# Designing a minibinder against a Roseobacteraceae sulfotransferase

A loop tryptophan is the landmark of this site on the target, a sulfotransferase family protein from Roseobacteraceae. The site also offers exposed loop backbone and a mixture of acidic and basic side chains to a 69-residue minibinder.

Target sequence: MRDTILTDLAGTGWAIRHSGSAPKRFQVMGERSSGTNFVKRLIDGNTWLGNSEVLGWKHGVPGMLAIPADFTVVCTFRAADAWALSMHAKPWHARPPLQALGFSDFIRAPWDSRIDRPRYFPWAEAPEFRGQPLQADRHPITGAMFRDLFELRAVKMAVLLSFAIRHSSCVFLRMEAVQAAPEAFLADLRAGLALPATDTAYKPVTKRLGAKFKPAVMTRPETPAEMPEADRAWMRERLDLGVEEAMGYTY

Starting binder: FSKILEALKETNETSGIFAIEFANDYRYEIRGGILSEEEKIELYEALKEKYAETLDEYIEDDLKFLFFG

The predicted pose of the binder on its target:
């Protein structure tokens, strides 16, 4: 099962695994800066599936024990180097000292995040939770901060891929592939999930999505345009390269 | 239509994400041409009013997209 998912990700760029009756809802899960808003709008605008956030915070380690039978879980991935640059440019939920780091120090630092916006954390909307550690952004076995950005990536990718053994309706995708061929993705999605026809013309996602990142510090070191080679070499040591290459990413 | 508005009044959820959940319970009525444009506007405004304190920019954009593209 997992090997065929990675093969499809490396090939077309998406894998659809579904059994049973057509789903009614979907939730997109994926890291910050991995195309979750784009994919959400693409599916919502072109299918009868209803988007949802009831499975929890879309960027976190999922904590739910059961997944509703009428849900499809849609997992997004992005190339690690472009993703890391975007994480530095917009370090959502990171504590101020982490936001203040230059890129090289940022990717090597423990990932220290906190509850700052109630929109992402419905179970923690009460004011006393603001500033507390963001537990869905911690290691799911140890409870500790991820030791660096790429441990975070490796662990969260493994958790997302594990939905294939937890649920009967899953979609896995590389953001870049869906962006390059959105209509081909939608055709495969409709066929794979047995979705009813919509009788509407294709609706492209043309609007830039998401809230504006508001830094918690006055000034921040600029994000490099490209990953420096020393940082790329360090990234290769920290990634699960076997999984990255199997799903179609090379660094 | 009047039953949809009654169901909204009976909802006890306070988080703005439930505006989307409620709207998706009636997705066919909203997008399938069953509700008139006036009814869609009335329901949309009722959802915004009910969840005004918890509805943020993201949720409002998703809700607007569901109703009006």
């Amino acid at each position: 099962m997992r090997d065929t998912i990675l093969t499809d990700l490396a090939g077309t760029g998406w894998a659809i695994r579904h059994s049973g009756s057509a789903p009614k809802r979907f939730q997109v899960m994926g890291e910050r800066s991995s195309g979750t808003n784009f994919v959400k709008r693409l599916i919502d605008g072109n299918t009868w599936l209803g988007n949802s956030e009831v499975l929890g915070w879309k960027h976190g380690v999922p904590g739910m024990l059961a997944i509703p039978a009428d849900f499809t879980v849609v997992c997004t991935f992005r190339a690690a180097d472009a993703w890391a640059l975007s994480m530095h440019a917009k370090p959502w939920h990171a504590r101020p000292p982490l936001q203040a780091l230059g890129f090289s120090d940022f990717i090597r630092a423990p990932w220290d995040s906190r509850i700052d916006r109630p929109r992402y954390f419905p179970w923690a909307e009460a004011p006393e939770f603001r500033g507390q550690p963001l537990q869905a952004d911690r290691h799911p076995i140890t409870g500790a901060m991820f030791r660096d950005l790429f441990e975070l990536r490796a662990v969260k990718m493994a958790v997302l891929l594990s939905f294939a053994i937890r649920h009967s309706s899953c979609v896995f995708l590389r953001m870049e592939a869906v962006q390059a061929a959105p209509e081909a993705f939608l055709a495969d999605l409709r066929a794979g999930l047995a979705l009813p026809a919509t009788d509407t013309a294709y609706k492209p996602v043309t609007k830039r999505l998401g809230a504006k990142f508001k830094p918690a510090v006055m000034t921040r070191p600029e994000t490099p345009a490209e990953m420096p080679e020393a940082d790329r070499a360090w990234m290769r040591e920290r990634l699960d390269l076997g999984v990255e290459e199997a799903m179609g990413y090379t660094y | 239509f009047s039953k949809i508005l009654e169901a909204l009044k009976e909802t006890n959820e306070t988080s703005g994400i439930f505006a989307i959940e409620f709207a998706n319970d009636y997705r066919y009525e909203i997008r399938g041409g069953i509700l008139s444009e006036e009814e869609k506007i009335e329901l949309y405004e009722a959802l915004k009013e009910k969840y005004a304190e918890t509805l943020d920019e993201y949720i409002e954009d998703d809700l607007k997209f569901l109703f009006f593209g």

All structures and binding effects here are computed, and none has been tested experimentally. Each mutant is built on the best design so far, the incumbent, and compared with it.

At the start, the binder's helix 2 lies along target Arg25 and the stretch from Asp44 to Val54, which includes that tryptophan, Trp48. Binder helix 4 meets target Lys40 and Arg41, and the loop before it reaches target Arg119.

## The Trp48 contact and the salt bridges

The Tyr28Arg mutant is predicted to associate about as readily as the starting design, which remains the incumbent. Both side chains rest against target Trp48, so arginine's long, flat-ended side chain can apparently stand in for the ring.

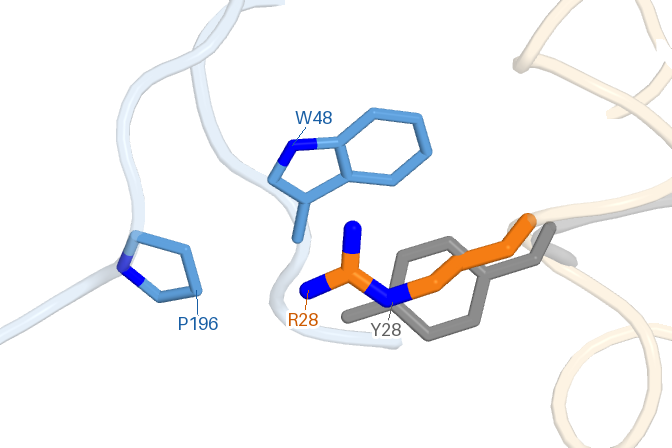
Tyr28Arg near target Trp48 and Pro196, with the old side chain gray, the new one orange and target residues blue. The close-ups each come from a single predicted structure, whose polar contacts are dashed; the text goes by what most predictions agree on, which may be fewer bonds.

With Phe18Ile, Asp25Arg and Asp62Tyr, the binder is expected to grip far more loosely. In the incumbent, Phe18 only grazes target Val54, but binder Asp25 pairs with target Arg25, and Asp62 with target Lys40 and Arg41. The mutant has no reliable bound arrangement. Reversing one charge and removing another opposite basic residues is a plausible cause, though the mutations cannot be judged separately.

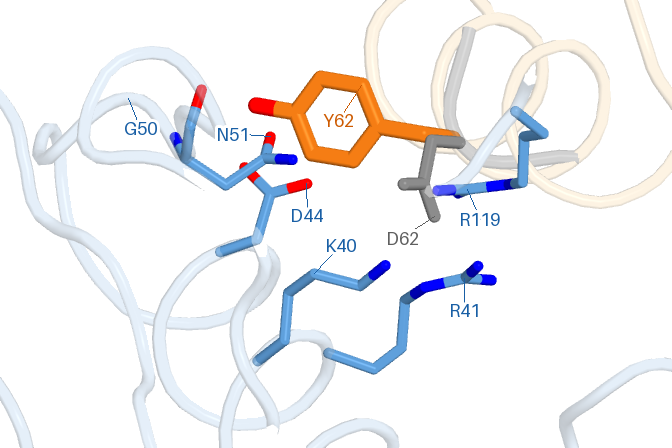
Asp62Tyr, overlaid on the earlier pose, with target Lys40, Arg41 and Asp44 among the residues drawn.

## Helix 4 and the Asn51 contact

Under Tyr58Glu, predicted affinity moves upward, and the mutation is kept. The binder's tyrosine lies against target Gly210 and Ala211 and hydrogen-bonds to the Ala211 backbone. Glutamate preserves these contacts and adds a hydrogen bond to target Tyr120. A carboxylate is a good acceptor for a tyrosine hydroxyl, which may explain the gain.

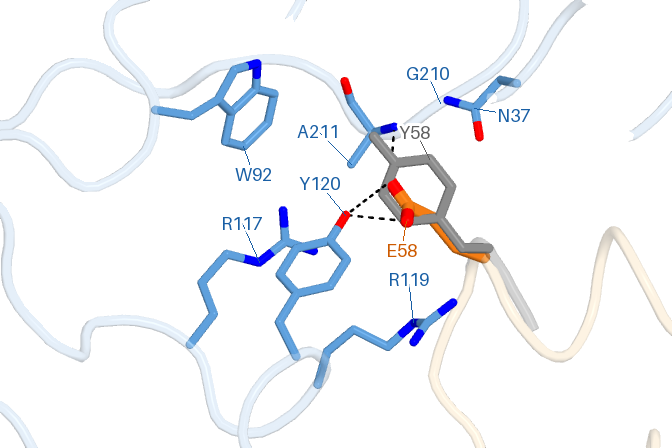
Tyr58Glu among target residues including Tyr120, Gly210 and Ala211.

Ile20Leu produces tighter modelled binding and is also carried forward. Either isomer just brushes target Asn51, so the local contact does not explain it. Elsewhere, the binder's Leu55 backbone gains a hydrogen bond to target Arg119, Asp56 meets target Tyr120, and binder Glu58 pairs with target Lys58. Salt bridges from Asp56 to target Arg119 and from Asp61 to target Arg41 disappear, as does Ile59's contact with Arg119. Leucine may let the binder settle a little differently.

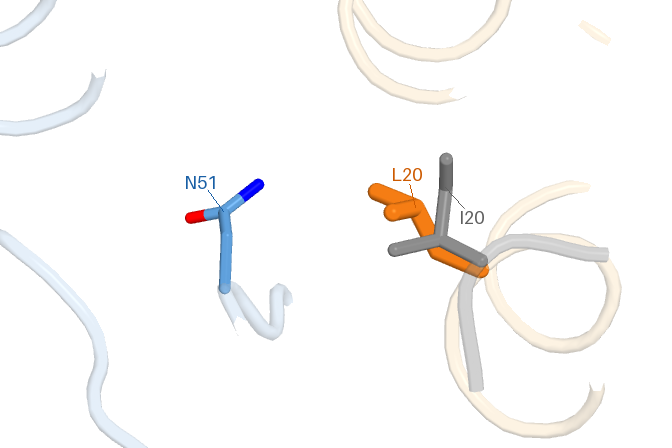
Ile20Leu beside target Asn51.

## Helix 2 along the target's loop backbone

The mutant combining Arg27His, Asp61Tyr and Phe65Trp is predicted to associate far less readily and is dropped. Binder Arg27 normally forms a salt bridge with target Asp44 and hydrogen-bonds to the backbone of Asp44, Thr47, Trp48 and Leu49. Phe65 rests on target Arg41, Asp44, Gly45 and Lys203, while Asp61 hardly reaches Arg41. The mutant cannot be placed with confidence. Histidine is probably too short for arginine's network, but the bulkier residues on helix 4 could also contribute.

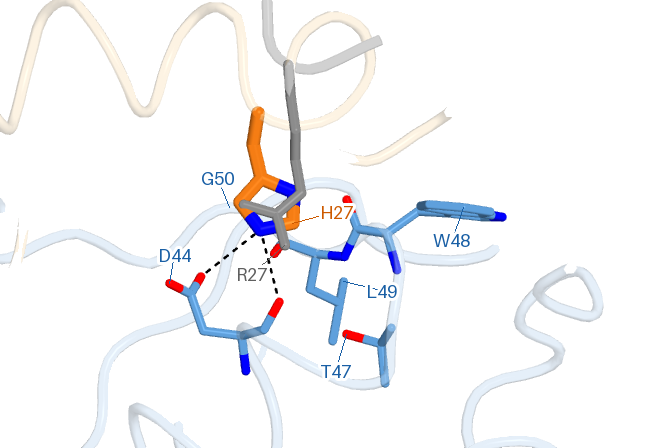
Arg27His with target Asp44 and Thr47 through Gly50.

Once Glu21Val, Arg27Tyr and Asp61Glu are made, the expected grip is far looser, and the incumbent stays. No dependable complex emerges. Tyrosine lacks Arg27's positive charge, and valine cannot reproduce Glu21's salt bridge to target Arg25 or its hydrogen bond to Ser52. Either loss seems likelier to matter than lengthening the marginal Asp61.

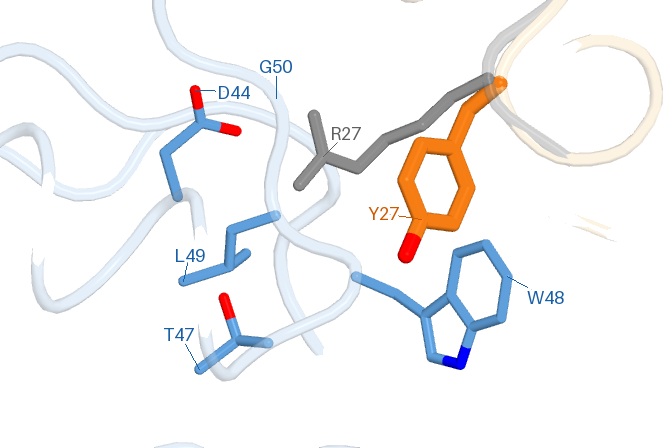
Arg27Tyr, overlaid on the earlier pose, with target Asp44 and Thr47 through Gly50.

Under Glu21Tyr, Asn24Gln and Gly32Val, computed affinity falls steeply, so none is kept. Binder Asn24 ordinarily fits against target Arg25 and Gly50 and hydrogen-bonds to the Asn51 backbone, while Gly32 skims target Trp48. The mutant's position on the target is uncertain. Every replacement adds bulk and Glu21's charge is gone, so crowding and a lost salt bridge are both candidates.

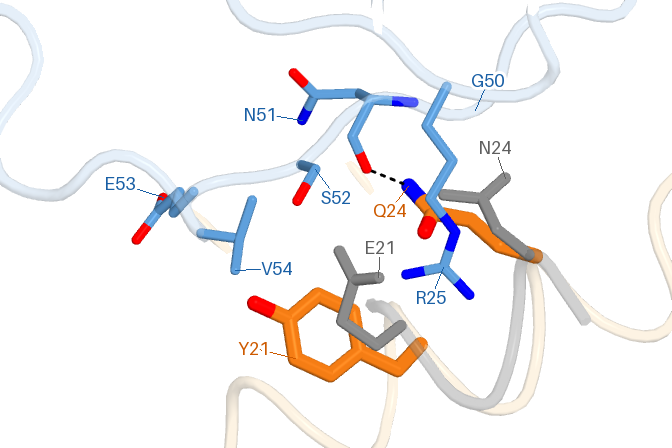
Asn24Gln and Glu21Tyr with target Arg25 and Gly50 through Val54.

Asn24Glu alone produces far weaker predicted binding and is rejected. Glutamate still touches target Gly50 and Asn51, but loses the backbone hydrogen bond and the Arg25 contact, and brings negative charge near target Asp44. Binder Asp56 also leaves target Tyr120. A short, neutral amide that can donate a hydrogen bond seems better suited here.

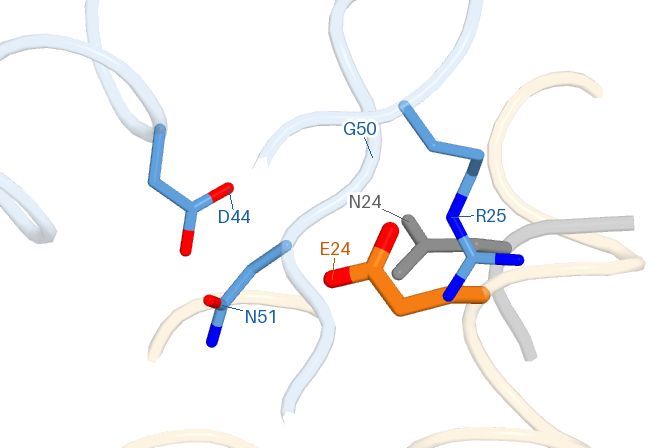
Asn24Glu with target Arg25, Asp44, Gly50 and Asn51.

## The binder loop facing Arg119

The Ala52Asp mutant is modelled to associate less readily and is set aside. Alanine's backbone hydrogen-bonds to target Arg119, whereas aspartate makes no lasting contact. Binder Ile17 also loses target Glu53 and Val54, and Thr54 loses target Glu125. Since aspartate has the same backbone atoms to offer, a change in loop shape is a reasonable inference.

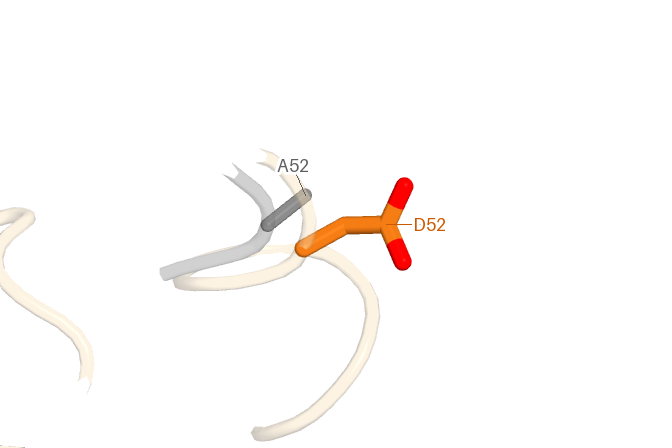
Ala52Asp, with no target residue close enough to draw.

With Phe1Met, Asp56Ser and Gly69Asn, the binder is expected to grip far more tightly, and all three enter the incumbent. Position 1 has no steady target contact before or after, and position 69 still only grazes target Lys203. Position 56 changes partners: aspartate lies against target Arg119 and Tyr120, while serine hydrogen-bonds to the backbone of Phe121 and Pro122 and nestles against Pro122 and Ala124.

Nearby, binder Glu57 gains a backbone-to-backbone hydrogen bond with target Arg119, and Glu58 pairs with target Lys40, although it also approaches the like-charged Glu53. Some packing on target Glu125, Gly210 and Lys40 is lost. A small hydroxyl side chain may let the two loops fit more closely, but serine is never tested alone, so the credit belongs to the set.

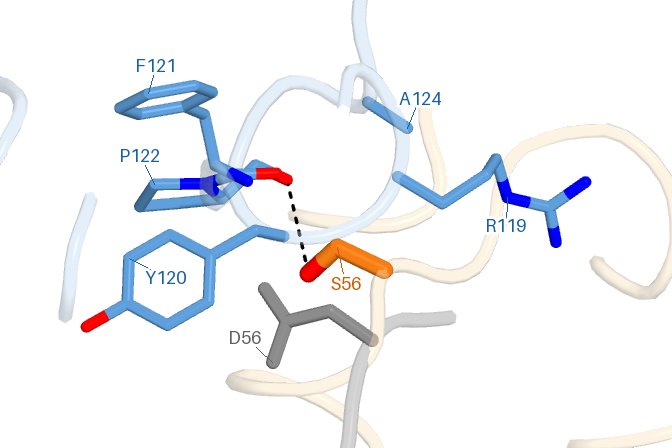
Asp56Ser with target Arg119 through Pro122 and Ala124.

## Helix 2 from the Pro122 contact to Asp44

Under Ile17Ala, predicted affinity moves downward, so isoleucine stays. It spans target Glu53, Val54 and Pro122, whereas alanine touches only Trp123. Binder Ile59 also loses target Pro122. A methyl group is probably too small to bridge these two target loops.

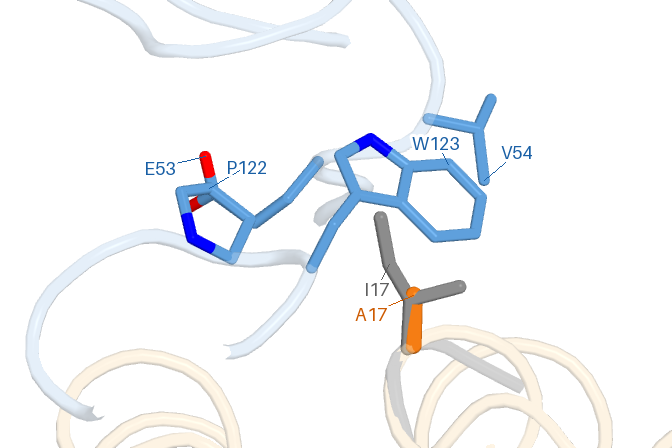
Ile17Ala with target Glu53, Val54, Pro122 and Trp123.

Arg27His on its own produces far weaker computed binding and is discarded. Histidine keeps contact with target Trp48 but loses the Asp44 salt bridge and the whole network of backbone hydrogen bonds. Binder Ser56's hydrogen bond and Ile59's packing at target Pro122 go too. Isolating the mutation supports the idea that this loop needs arginine's reach and its array of donors.

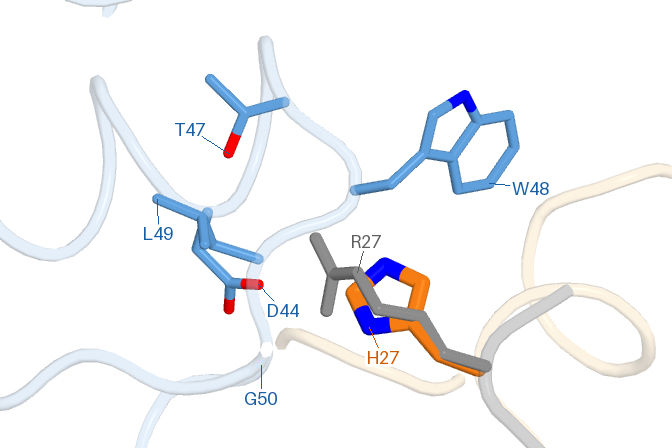
Arg27His beside target Asp44, Thr47, Trp48, Leu49 and Gly50.

The Arg31Met mutant is predicted to associate far less readily and is not kept. Binder Arg31 engages both the carboxylate and the backbone of target Asp44 while leaning on Trp48, and methionine scarcely reaches either residue. Some contacts with target Tyr120 and Pro122 also vanish. Removing a positive charge near target Lys203 apparently cannot make up for these losses.

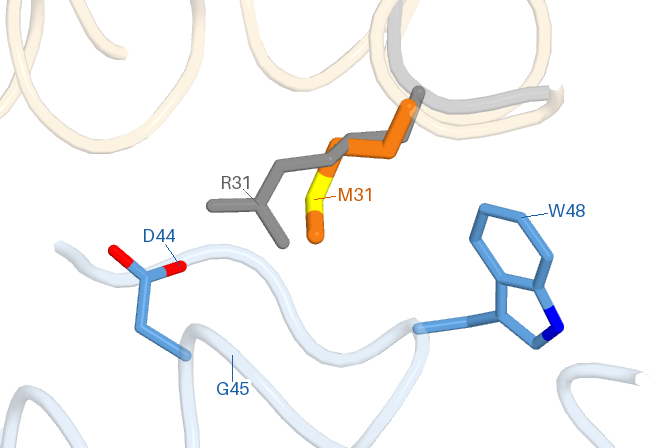
Arg31Met with target Asp44, Gly45 and Trp48.

## Helices 4 and 3

Once Glu58Asn is made, the expected grip is looser, so glutamate remains. In the incumbent it forms salt bridges with target Lys40 and Lys58, despite sitting near target Glu53. Asparagine trades these for a hydrogen bond to Glu53, and binder Ser56 and Glu57 lose hydrogen bonds to the backbone of target Pro122 and Arg119. Attraction to the lysines seems to outweigh the nearby repulsion.

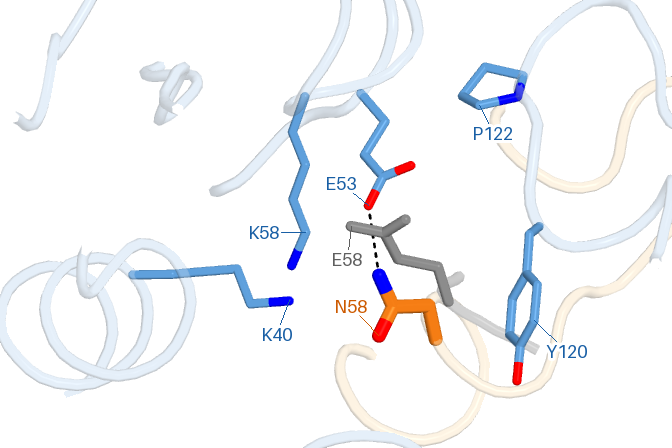
Glu58Asn with target Lys40, Glu53, Lys58, Tyr120 and Pro122.

Under Tyr44Phe, modelled affinity moves downward, and tyrosine is retained. Neither residue on binder helix 3 steadily touches the target, so direct contacts offer no explanation. Some contacts with target Tyr120 and Pro122 are lost, but similar losses recur in unrelated mutants. The hydroxyl might help support the binder's own fold.

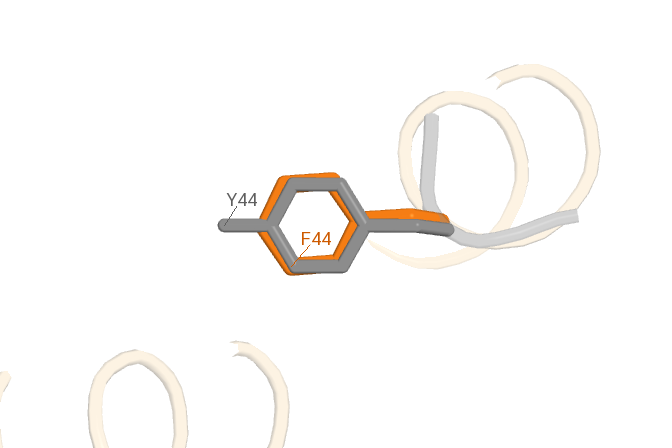
Tyr44Phe, with no target residue near enough to show.

## The faces opposite Asn51 and Pro122

Together, Leu20Thr, Arg27Phe and Ile59Trp produce far weaker predicted binding, leaving the incumbent in place. Binder Leu20 now rests on target Asn51, and Ile59 on target Glu53 and Pro122, but the mutant yields no trustworthy pose for comparison. Phenylalanine cannot supply Arg27's side-chain hydrogen bonds, which fits the histidine result, though the other mutations may add to the damage.

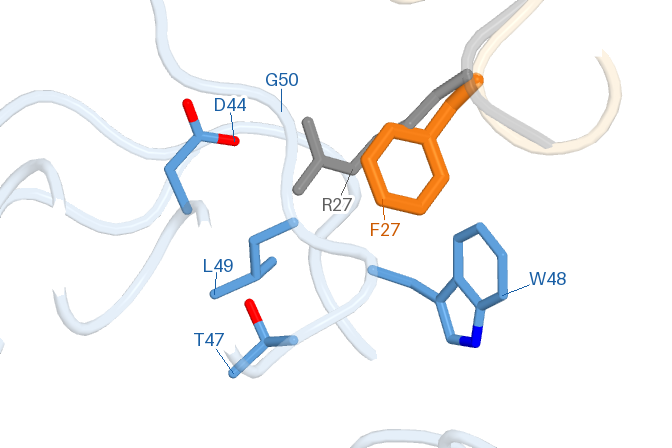
Arg27Phe, overlaid on the earlier pose, with target Asp44 and Thr47 through Gly50.

The Ile17Trp mutant is predicted to associate far less readily and is dropped. Tryptophan keeps target Val54 and Pro122 and exchanges Glu53 for Trp123. Meanwhile, binder Ser56 and Glu57 lose their hydrogen bonds to target Pro122 and Arg119, and Ile59 comes off Pro122. The large ring may disturb the neighbouring loop contacts. Taken with alanine, it suggests a space sized for a medium side chain.

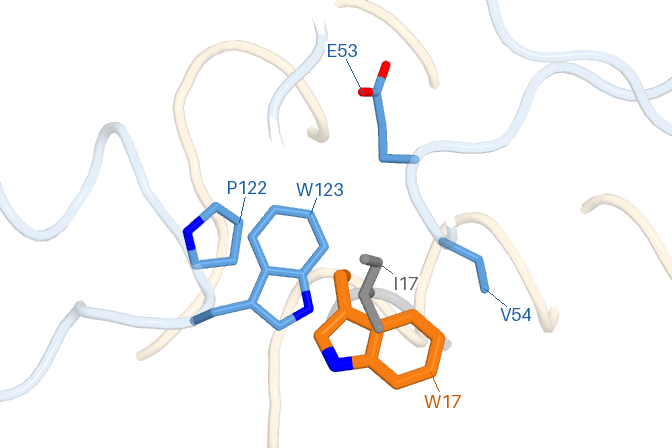
Ile17Trp with target Glu53, Val54, Pro122 and Trp123.

## The whole interface

The best design carries Phe1Met, Ile20Leu, Asp56Ser, Tyr58Glu and Gly69Asn. It is predicted to bind far more tightly than the start, with a confidently modelled interface.

Final binder: MSKILEALKETNETSGIFALEFANDYRYEIRGGILSEEEKIELYEALKEKYAETLSEEIEDDLKFLFFN

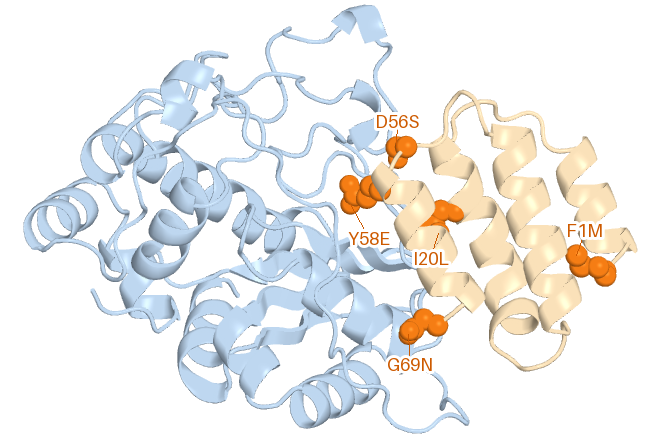
The final complex, with the target pale blue, the binder pale orange and side chains that differ from the start as orange spheres.

The predictions favor arginines at binder positions 27 and 31 to engage target Asp44 and the Trp48 loop, a short neutral amide at 24, and a medium hydrophobic residue at 17. Leucine is preferred to isoleucine at 20, while 28 accepts tyrosine or arginine. Across the interface, they favor glutamate at 58 facing target Lys40 and Lys58, and probably serine at 56 against the backbone around target Pro122. Binder Glu21, Asp25 and Asp62 complement basic target residues and Phe65 supplies packing, although these are only tested in combinations.

The changes to avoid, by the same predictions, are replacing either arginine, putting an acid at 24 near target Asp44, and making 17 much smaller or larger. Binder Ala52 and Tyr44 are also worth preserving, even though one contacts the target through its backbone and the other has no steady contact at all.